The binder covers a largely hydrophobic surface of dephospho-CoA kinase from a Clostridiaceae bacterium, formed mainly by the target's N-terminal strand and the helix that follows it. All structures and binding outcomes described here are computed, not measured.

The target sequence is: MFVLGITGGIGTGKSTVASILRAAGIPVIDADAIAHELTLSRGETTEKIAQALGGDLLDADGALDRERVASLAFTNKRFLDTLSAIIHEDVIRAMDEKLEQGKRNKTKVMALDVPLPVKRGFLDV

The starting design, a 66-residue minibinder, is: NPPPPKIVIEGGVIEIDHLGLIMWARSEDPDATIKDIAEKRKELLRLIGMPDLAPALQAKYDEENN

Backbone model:
Amino acid sequence: MFVLGITGGIGTGKSTVASILRAAGIPVIDADAIAHELTLSRGETTEKIAQALGGDLLDADGALDRERVASLAFTNKRFLDTLSAIIHEDVIRAMDEKLEQGKRNKTKVMALDVPLPVKRGFLDV
Amino acid sequence: NPPPPKIVIEGGVIEIDHLGLIMWARSEDPDATIKDIAEKRKELLRLIGMPDLAPALQAKYDEENN
């Protein structure tokens, strides 16, 4: 199975490339969508965040309070770095699981849409 | 003319940086060679409408294997 990775900021054409790959029948795993899913409800990722940074970052349903997190992340680099490391580790694990599923399903090509800078050789990081 | 793409071939991974768009490719097949990955990468460059990057990839592959 071949694995493709794409990353880039706004205006680089990343979303256009992802759309072309999907239109060609190549599954594209979206790292940002996974990060969003991991923080939408009570689970391992949100519990790690609450333990490391405080339970007041979760709403009543156990989802991440995005407004409060954004406010703290804007002004506190240590908070942002810790939060990002927790989410990033779990995103990488979820992406590895999706790649393993693709191998079991005999998929020929899969694509990963990932943010910088942790994308290079990401299975070994 | 735009600057040439930055290409790195390392650890079984081919990485292309073209104007801030970073694209990389590797194989999950332990028997796949860098040549196999480079040929697949050129095919995929054509698919996404970037065929002009294929000569630059070929030049970098030739440099690393000489």

The binder's third strand pairs with the target's first, with backbone hydrogen bonds from binder Ile22, Trp24 and Arg26 to target Thr7, Gly5 and Val3. The binder's first helix lies alongside, reaching from target Phe2 to target Val17. Each round modifies the best design so far, called the working design.

Round 1 combines Leu19→Gly, Ala25→Phe, Asp36→Glu and Lys40→Glu. In the binder, loop residue Leu19 grazes target Thr12 and strand residue Ala25 grazes target Val3 and Leu4; on the helix, Asp36 brushes target Phe2 and Lys40 rests against it. Compared with the starting design, these edits produce tighter predicted binding and are carried forward. Phe25 packs against target Phe2 and Leu4, and Glu40 against target Phe2 and Val109, while Gly19 and Glu36 make little or no contact. Better hydrophobic coverage may explain the gain, although no edit is isolated.

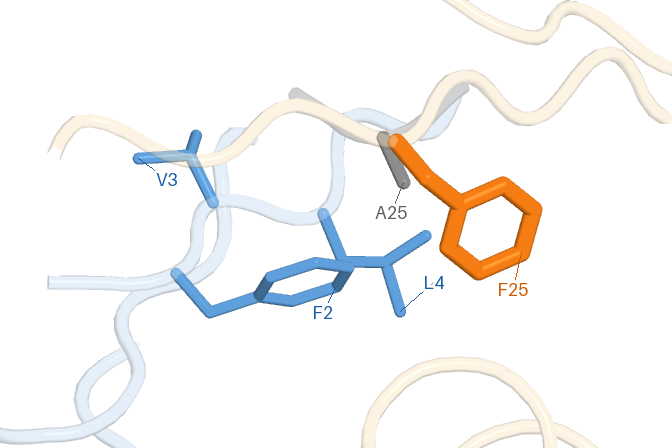
Binder Ala25→Phe beside target Phe2, Val3 and Leu4, with the old side chain gray, the new one orange and target residues blue. These views use one predicted model apiece and draw its polar contacts as dashes; the text follows the consensus of the predictions, so the two can differ.

Round 2 pairs the reversal Phe25→Ala with Ile48→Val. Phe25 covers target Phe2 and Leu4, and helix residue Ile48 meets target Val17 and Leu21. Predicted affinity declines sharply from the working design. The model finds no reliable placement for the binder, perhaps because two hydrophobic contacts shrink at once.

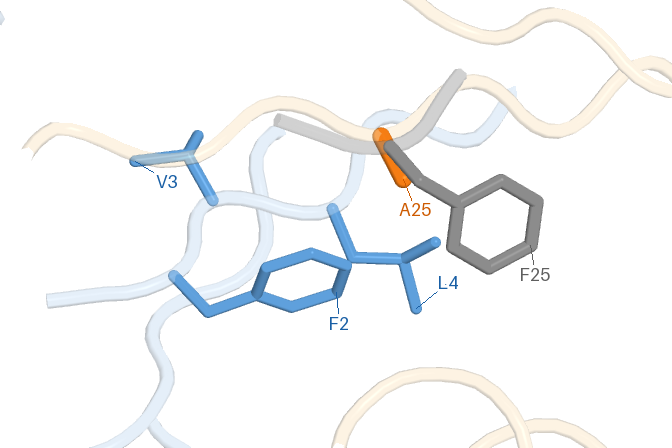
Binder Phe25→Ala beside target Phe2, Val3 and Leu4.

Round 3 makes Arg26→Lys and Ile48→Thr. Arg26 pairs with and packs against target Val3 and hydrogen-bonds to the backbone of target Val125; Ile48 faces the target helix. The variant shows much poorer predicted binding. Its position on the target is uncertain, but lysine offers fewer hydrogen-bonding options than arginine, and threonine brings a hydroxyl to a nonpolar patch, so either could contribute.

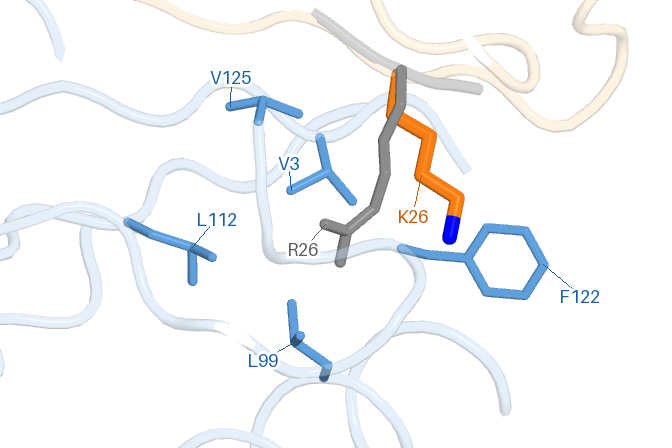
Binder Arg26→Lys among target Val3, Leu99, Leu112, Phe122 and Val125.

Round 4 introduces Val8→Thr and Glu10→Met in the binder's first strand, where neither residue steadily touches the target. Modelled binding moves upward, and both edits join the working design. The new side chains also lack steady contacts, and binder Glu40 leaves target Val109, so the contacts do not explain the gain.

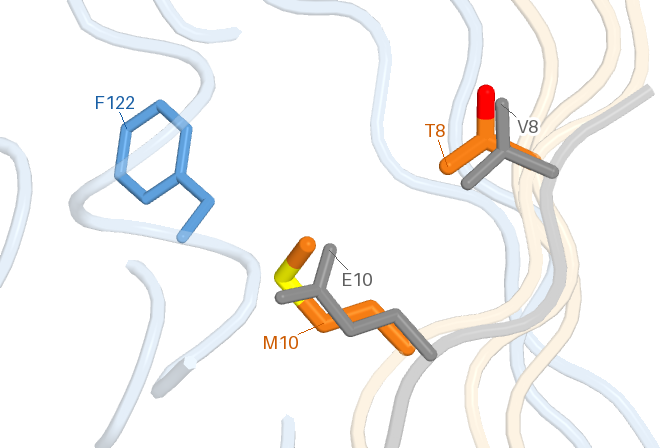
Binder Glu10→Met and Val8→Thr, shown with target Phe122.

Round 5 places Gly11→Asp in a binder loop and Asp17→Glu in the second strand, both at positions without lasting target contact. The variant is predicted to bind more loosely than the working design. Neither new residue engages the target, but binder Leu21 loses target Thr12, possibly through an indirect shift of the backbone.

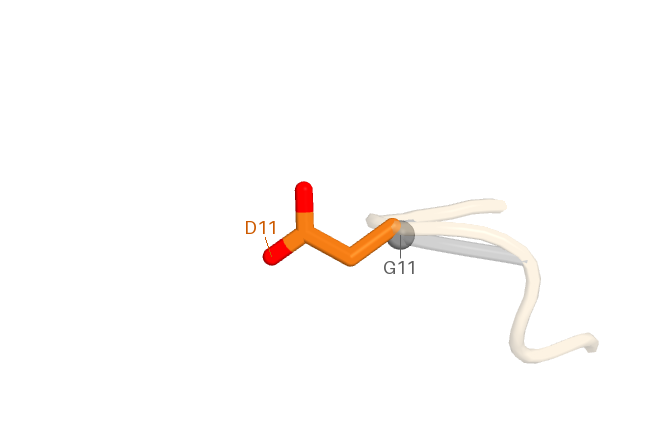
Binder Gly11→Asp, with no target residue close enough to draw.

Round 6 tests Pro2→Asn near the binder's N-terminus and Ala38→Val in its helix, again at positions lacking steady contact. In the prediction, this variant performs far worse than the working design. The contacts offer no explanation, since neither replacement makes a stable one; an effect on the binder's own fold is possible.

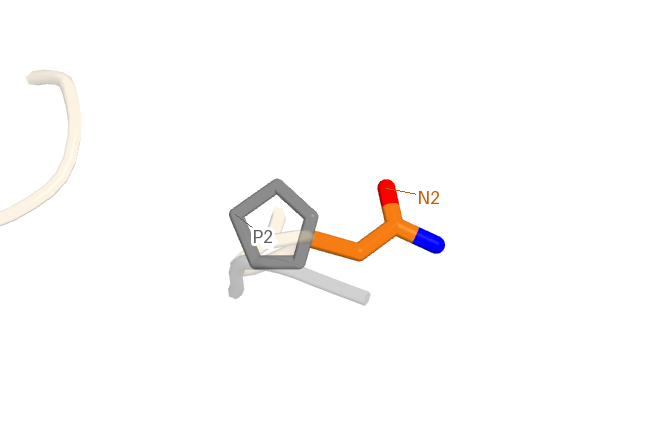
Binder Pro2→Asn, with no target residue near enough to show.

Round 7 combines Gly20→Ser, Arg26→Gln, Glu28→Met and Ile37→Leu. Gly20 skirts the target loop around Gly9, Arg26 bonds to the backbones of target Val3 and Phe122, loop residue Glu28 pairs with target Met1 and forms a salt bridge with target Lys103, and Ile37 touches target Phe2. Together the edits produce much looser predicted binding. No dependable arrangement emerges, and the loss of two charged side chains at the end of the paired strand is only one possible cause.

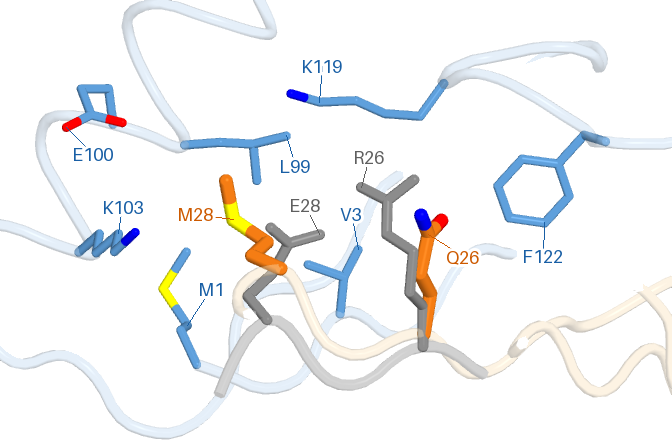
Binder Glu28→Met and Arg26→Gln near target Met1, Val3, Lys103 and Phe122.

Round 8 alters the binder helix with Leu44→Arg and Ile48→Leu. Leu44 lies against target Phe2 and Val109, and Ile48 against target Val17 and Leu21. Computed affinity falls far below that of the working design. The binder cannot be placed with confidence, plausibly because arginine brings a charge into a hydrophobic seam, though the altered branching at position 48 may also matter.

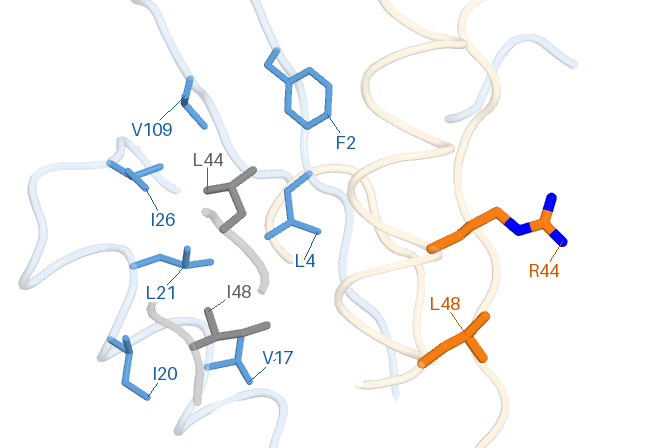
Binder Leu44→Arg and Ile48→Leu, laid onto the earlier design's pose, near target Phe2, Val17, Leu21 and Val109.

Round 9 makes Phe25→Leu and Arg41→Phe. Both outgoing residues touch target Phe2, Arg41 from the helix, and Phe25 also reaches target Leu4. The variant shows better predicted binding and becomes the working design. Leu25 keeps both contacts, while Phe41 settles on target Leu4. Exchanging a charge for a ring probably suits this nonpolar cluster, but the two edits cannot be credited separately.

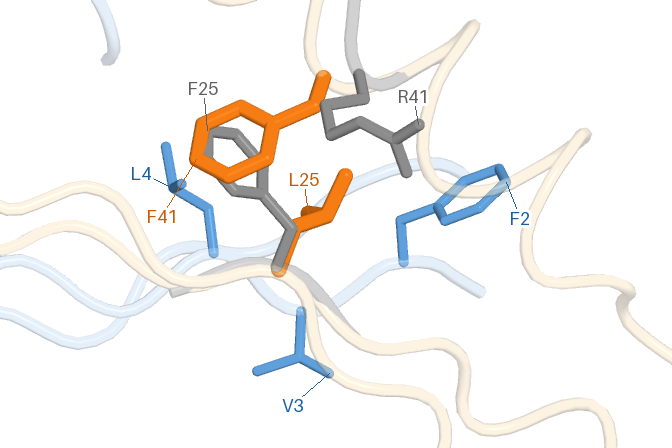
Binder Phe25→Leu and Arg41→Phe beside target Phe2, Val3 and Leu4.

Round 10 tries Ile22→Lys and Met50→Phe. Ile22 pairs with and rests on target Thr7, while loop residue Met50 only brushes target Val17. Modelled binding moves neither appreciably up nor down, and the working design stands. Lys22 preserves both interactions, consistent with backbone pairing that does not require isoleucine. Phe50 packs against target Val17 without evident net benefit.

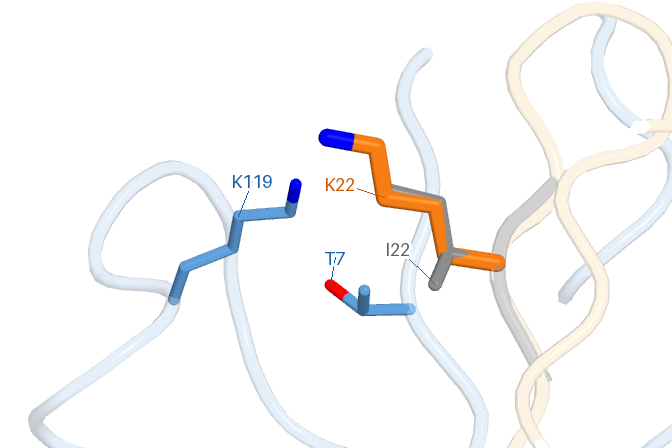
Binder Ile22→Lys beside target Thr7 and Lys119.

Round 11 combines Leu21→Phe, Glu28→Gly, Leu44→Glu and Met50→Asn. Binder Leu21 touches target Thr12 and Lys14; Glu28 meets target Met1, Val3 and Lys103; Leu44 contacts target Val109; and Met50 grazes target Val17. The variant is expected to bind far more loosely. Phe21 now meets target Ile6, Lys14 and Val17, but Gly28 keeps only its backbone bond, Glu44 scarcely reaches the target and Asn50 has no steady contact. Lost packing and a charge at position 44 are plausible causes.

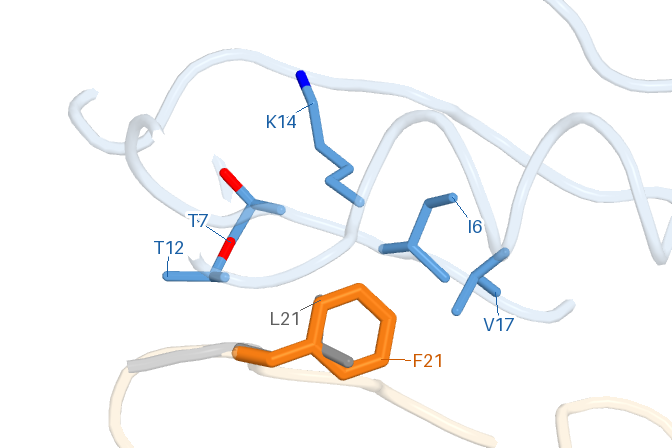
Binder Leu21→Phe among target Ile6, Thr7, Thr12, Lys14 and Val17.

Round 12 makes Ile22→Gly, Met23→Val, Phe41→Tyr and Ile48→Leu, replacing residues that contact target Thr7, Ile6, Leu4 and the Val17–Leu21 pair, respectively. In the model, it performs worse than the working design. Gly22 retains the strand pairing, Val23 meets target Leu4 and Leu48 adds target Ile20, but Tyr41 disengages. Binder Trp24 trades target Ile6, Thr7 and Val114 for Val3 and Leu112, suggesting a less favorable seating of the strand.

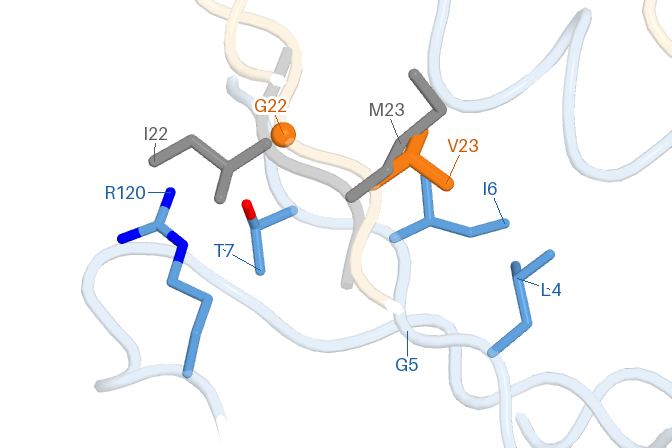
Binder Ile22→Gly and Met23→Val along target Leu4, Gly5, Ile6 and Thr7.

Round 13 introduces Leu25→Tyr and Ile37→Phe. Leu25 spans target Phe2 and Leu4, while Ile37 now only grazes that phenylalanine. The pair produces much looser predicted binding. Both new rings contact target Phe2, but position 25 loses target Leu4 and binder Arg26 stops packing against target Val3. Two bulkier side chains may crowd this end of the interface.

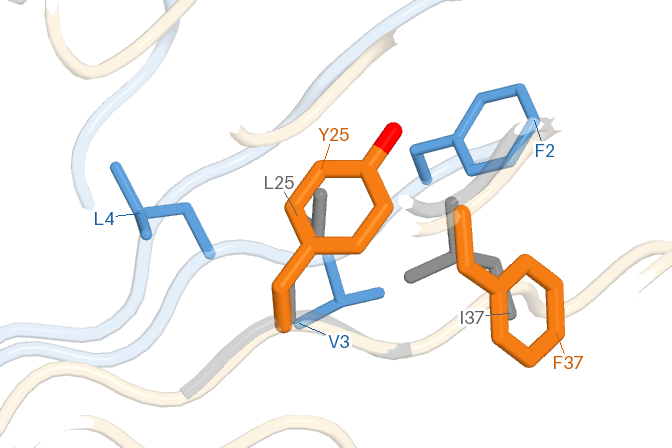
Binder Leu25→Tyr and Ile37→Phe beside target Phe2, Val3 and Leu4.

Round 14 combines Leu25→Phe, Phe41→Trp, Leu47→Ile and Ile48→Val. Leu25 and Phe41 share target Leu4, Leu47 rests on target Ala24, and Ile48 on target Val17 and Leu21. Predicted affinity declines from the working design. Phe25 adds target Val3, and Trp41 and Val48 keep their partners, but Ile47 only skims the target helix and binder Leu44 loses target Val109. Looser packing along the binder helix may be responsible.

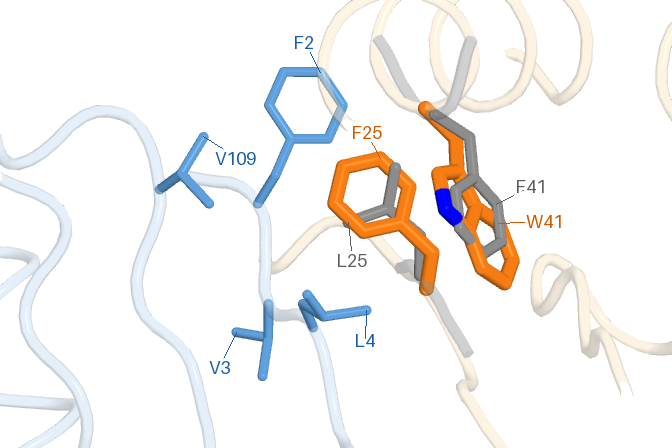
Binder Leu25→Phe and Phe41→Trp near target Phe2, Val3, Leu4 and Val109.

Round 15 tests Leu25→Asn and Glu40→Asp. Both original residues touch target Phe2, and Leu25 also target Leu4. The variant shows essentially unchanged predicted binding and is not retained. Both replacements keep target Phe2, but Asn25 lacks the second contact and binder Glu28 releases target Met1. New contacts may compensate: binder Arg26 forms a salt bridge with target Asp96, and binder Phe41 reaches target Phe2.

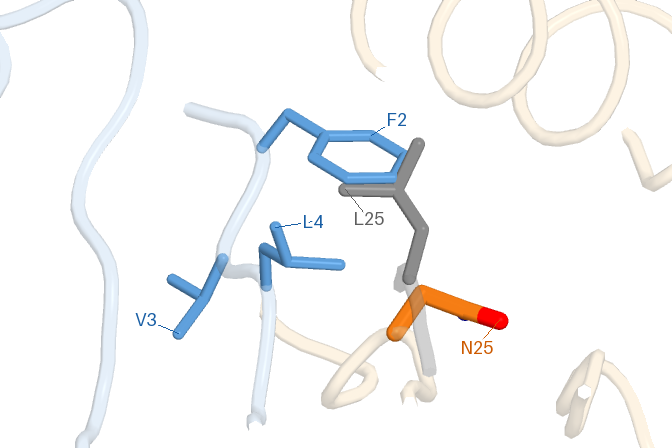
Binder Leu25→Asn beside target Phe2, Val3 and Leu4.

Round 16 edits the same two neighbors of target Phe2 with Leu25→Phe and Glu40→Ser. Modelled binding stays about level, leaving the working design in place. Phe25 covers target Phe2, Val3 and Leu4, and Ser40 still touches target Phe2, while binder Leu44 loses target Val109. Both edited positions appear to allow some variation in size.

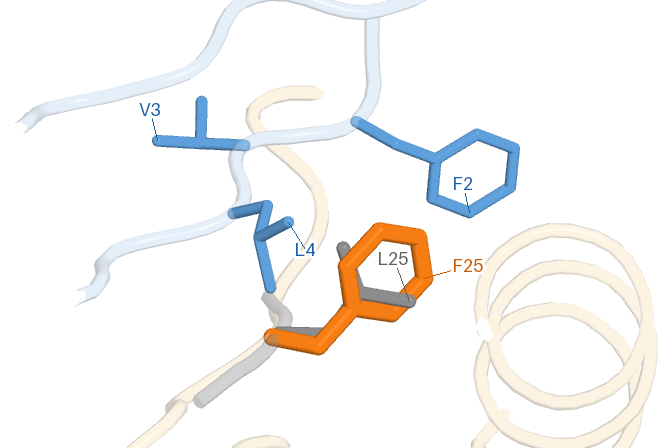
Binder Leu25→Phe beside target Phe2, Val3 and Leu4.

The best design overall comes from round 9 and is predicted to bind far better than the start, with a confidently modelled interface. Its net edits are Val8→Thr, Glu10→Met, Leu19→Gly, Ala25→Leu, Asp36→Glu, Lys40→Glu and Arg41→Phe.

Its sequence is: NPPPPKITIMGGVIEIDHGGLIMWLRSEDPDATIKEIAEEFKELLRLIGMPDLAPALQAKYDEENN

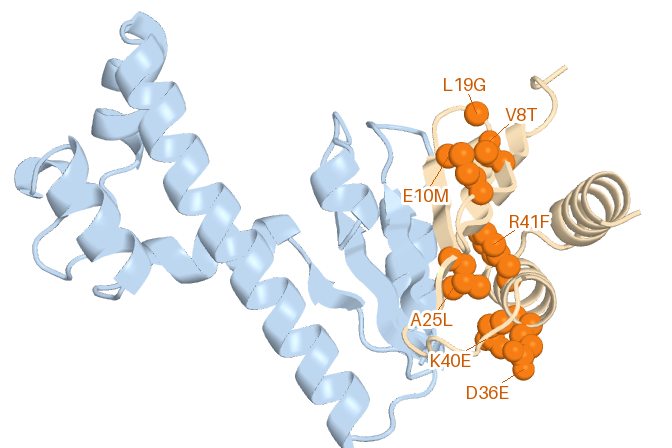
The final complex, with the target pale blue, the binder pale orange and side chains that differ from the start as orange spheres.

The predictions favor a binder that pairs with the target's first strand through the backbones of positions 22, 24, 26 and 28, with Trp24 spread over target Gly5, Ile6, Thr7, Val114 and Leu123. Beside this strand they favor hydrophobic cover: binder Leu25 and Phe41 over the target's Phe2–Leu4 patch, Leu44 on target Val109, and Leu47 and Ile48 against the target helix. Binder positions 22, 25, 40 and 50 accept some substitution, including polar residues at the first three.

They disfavor a charge at binder position 44, aromatic rings at both 25 and 37, and replacement of Arg26, Glu28 or Ile48, although each of these lessons rests on combined edits. Positions without steady target contact also deserve care, since edits there move predicted binding in both directions.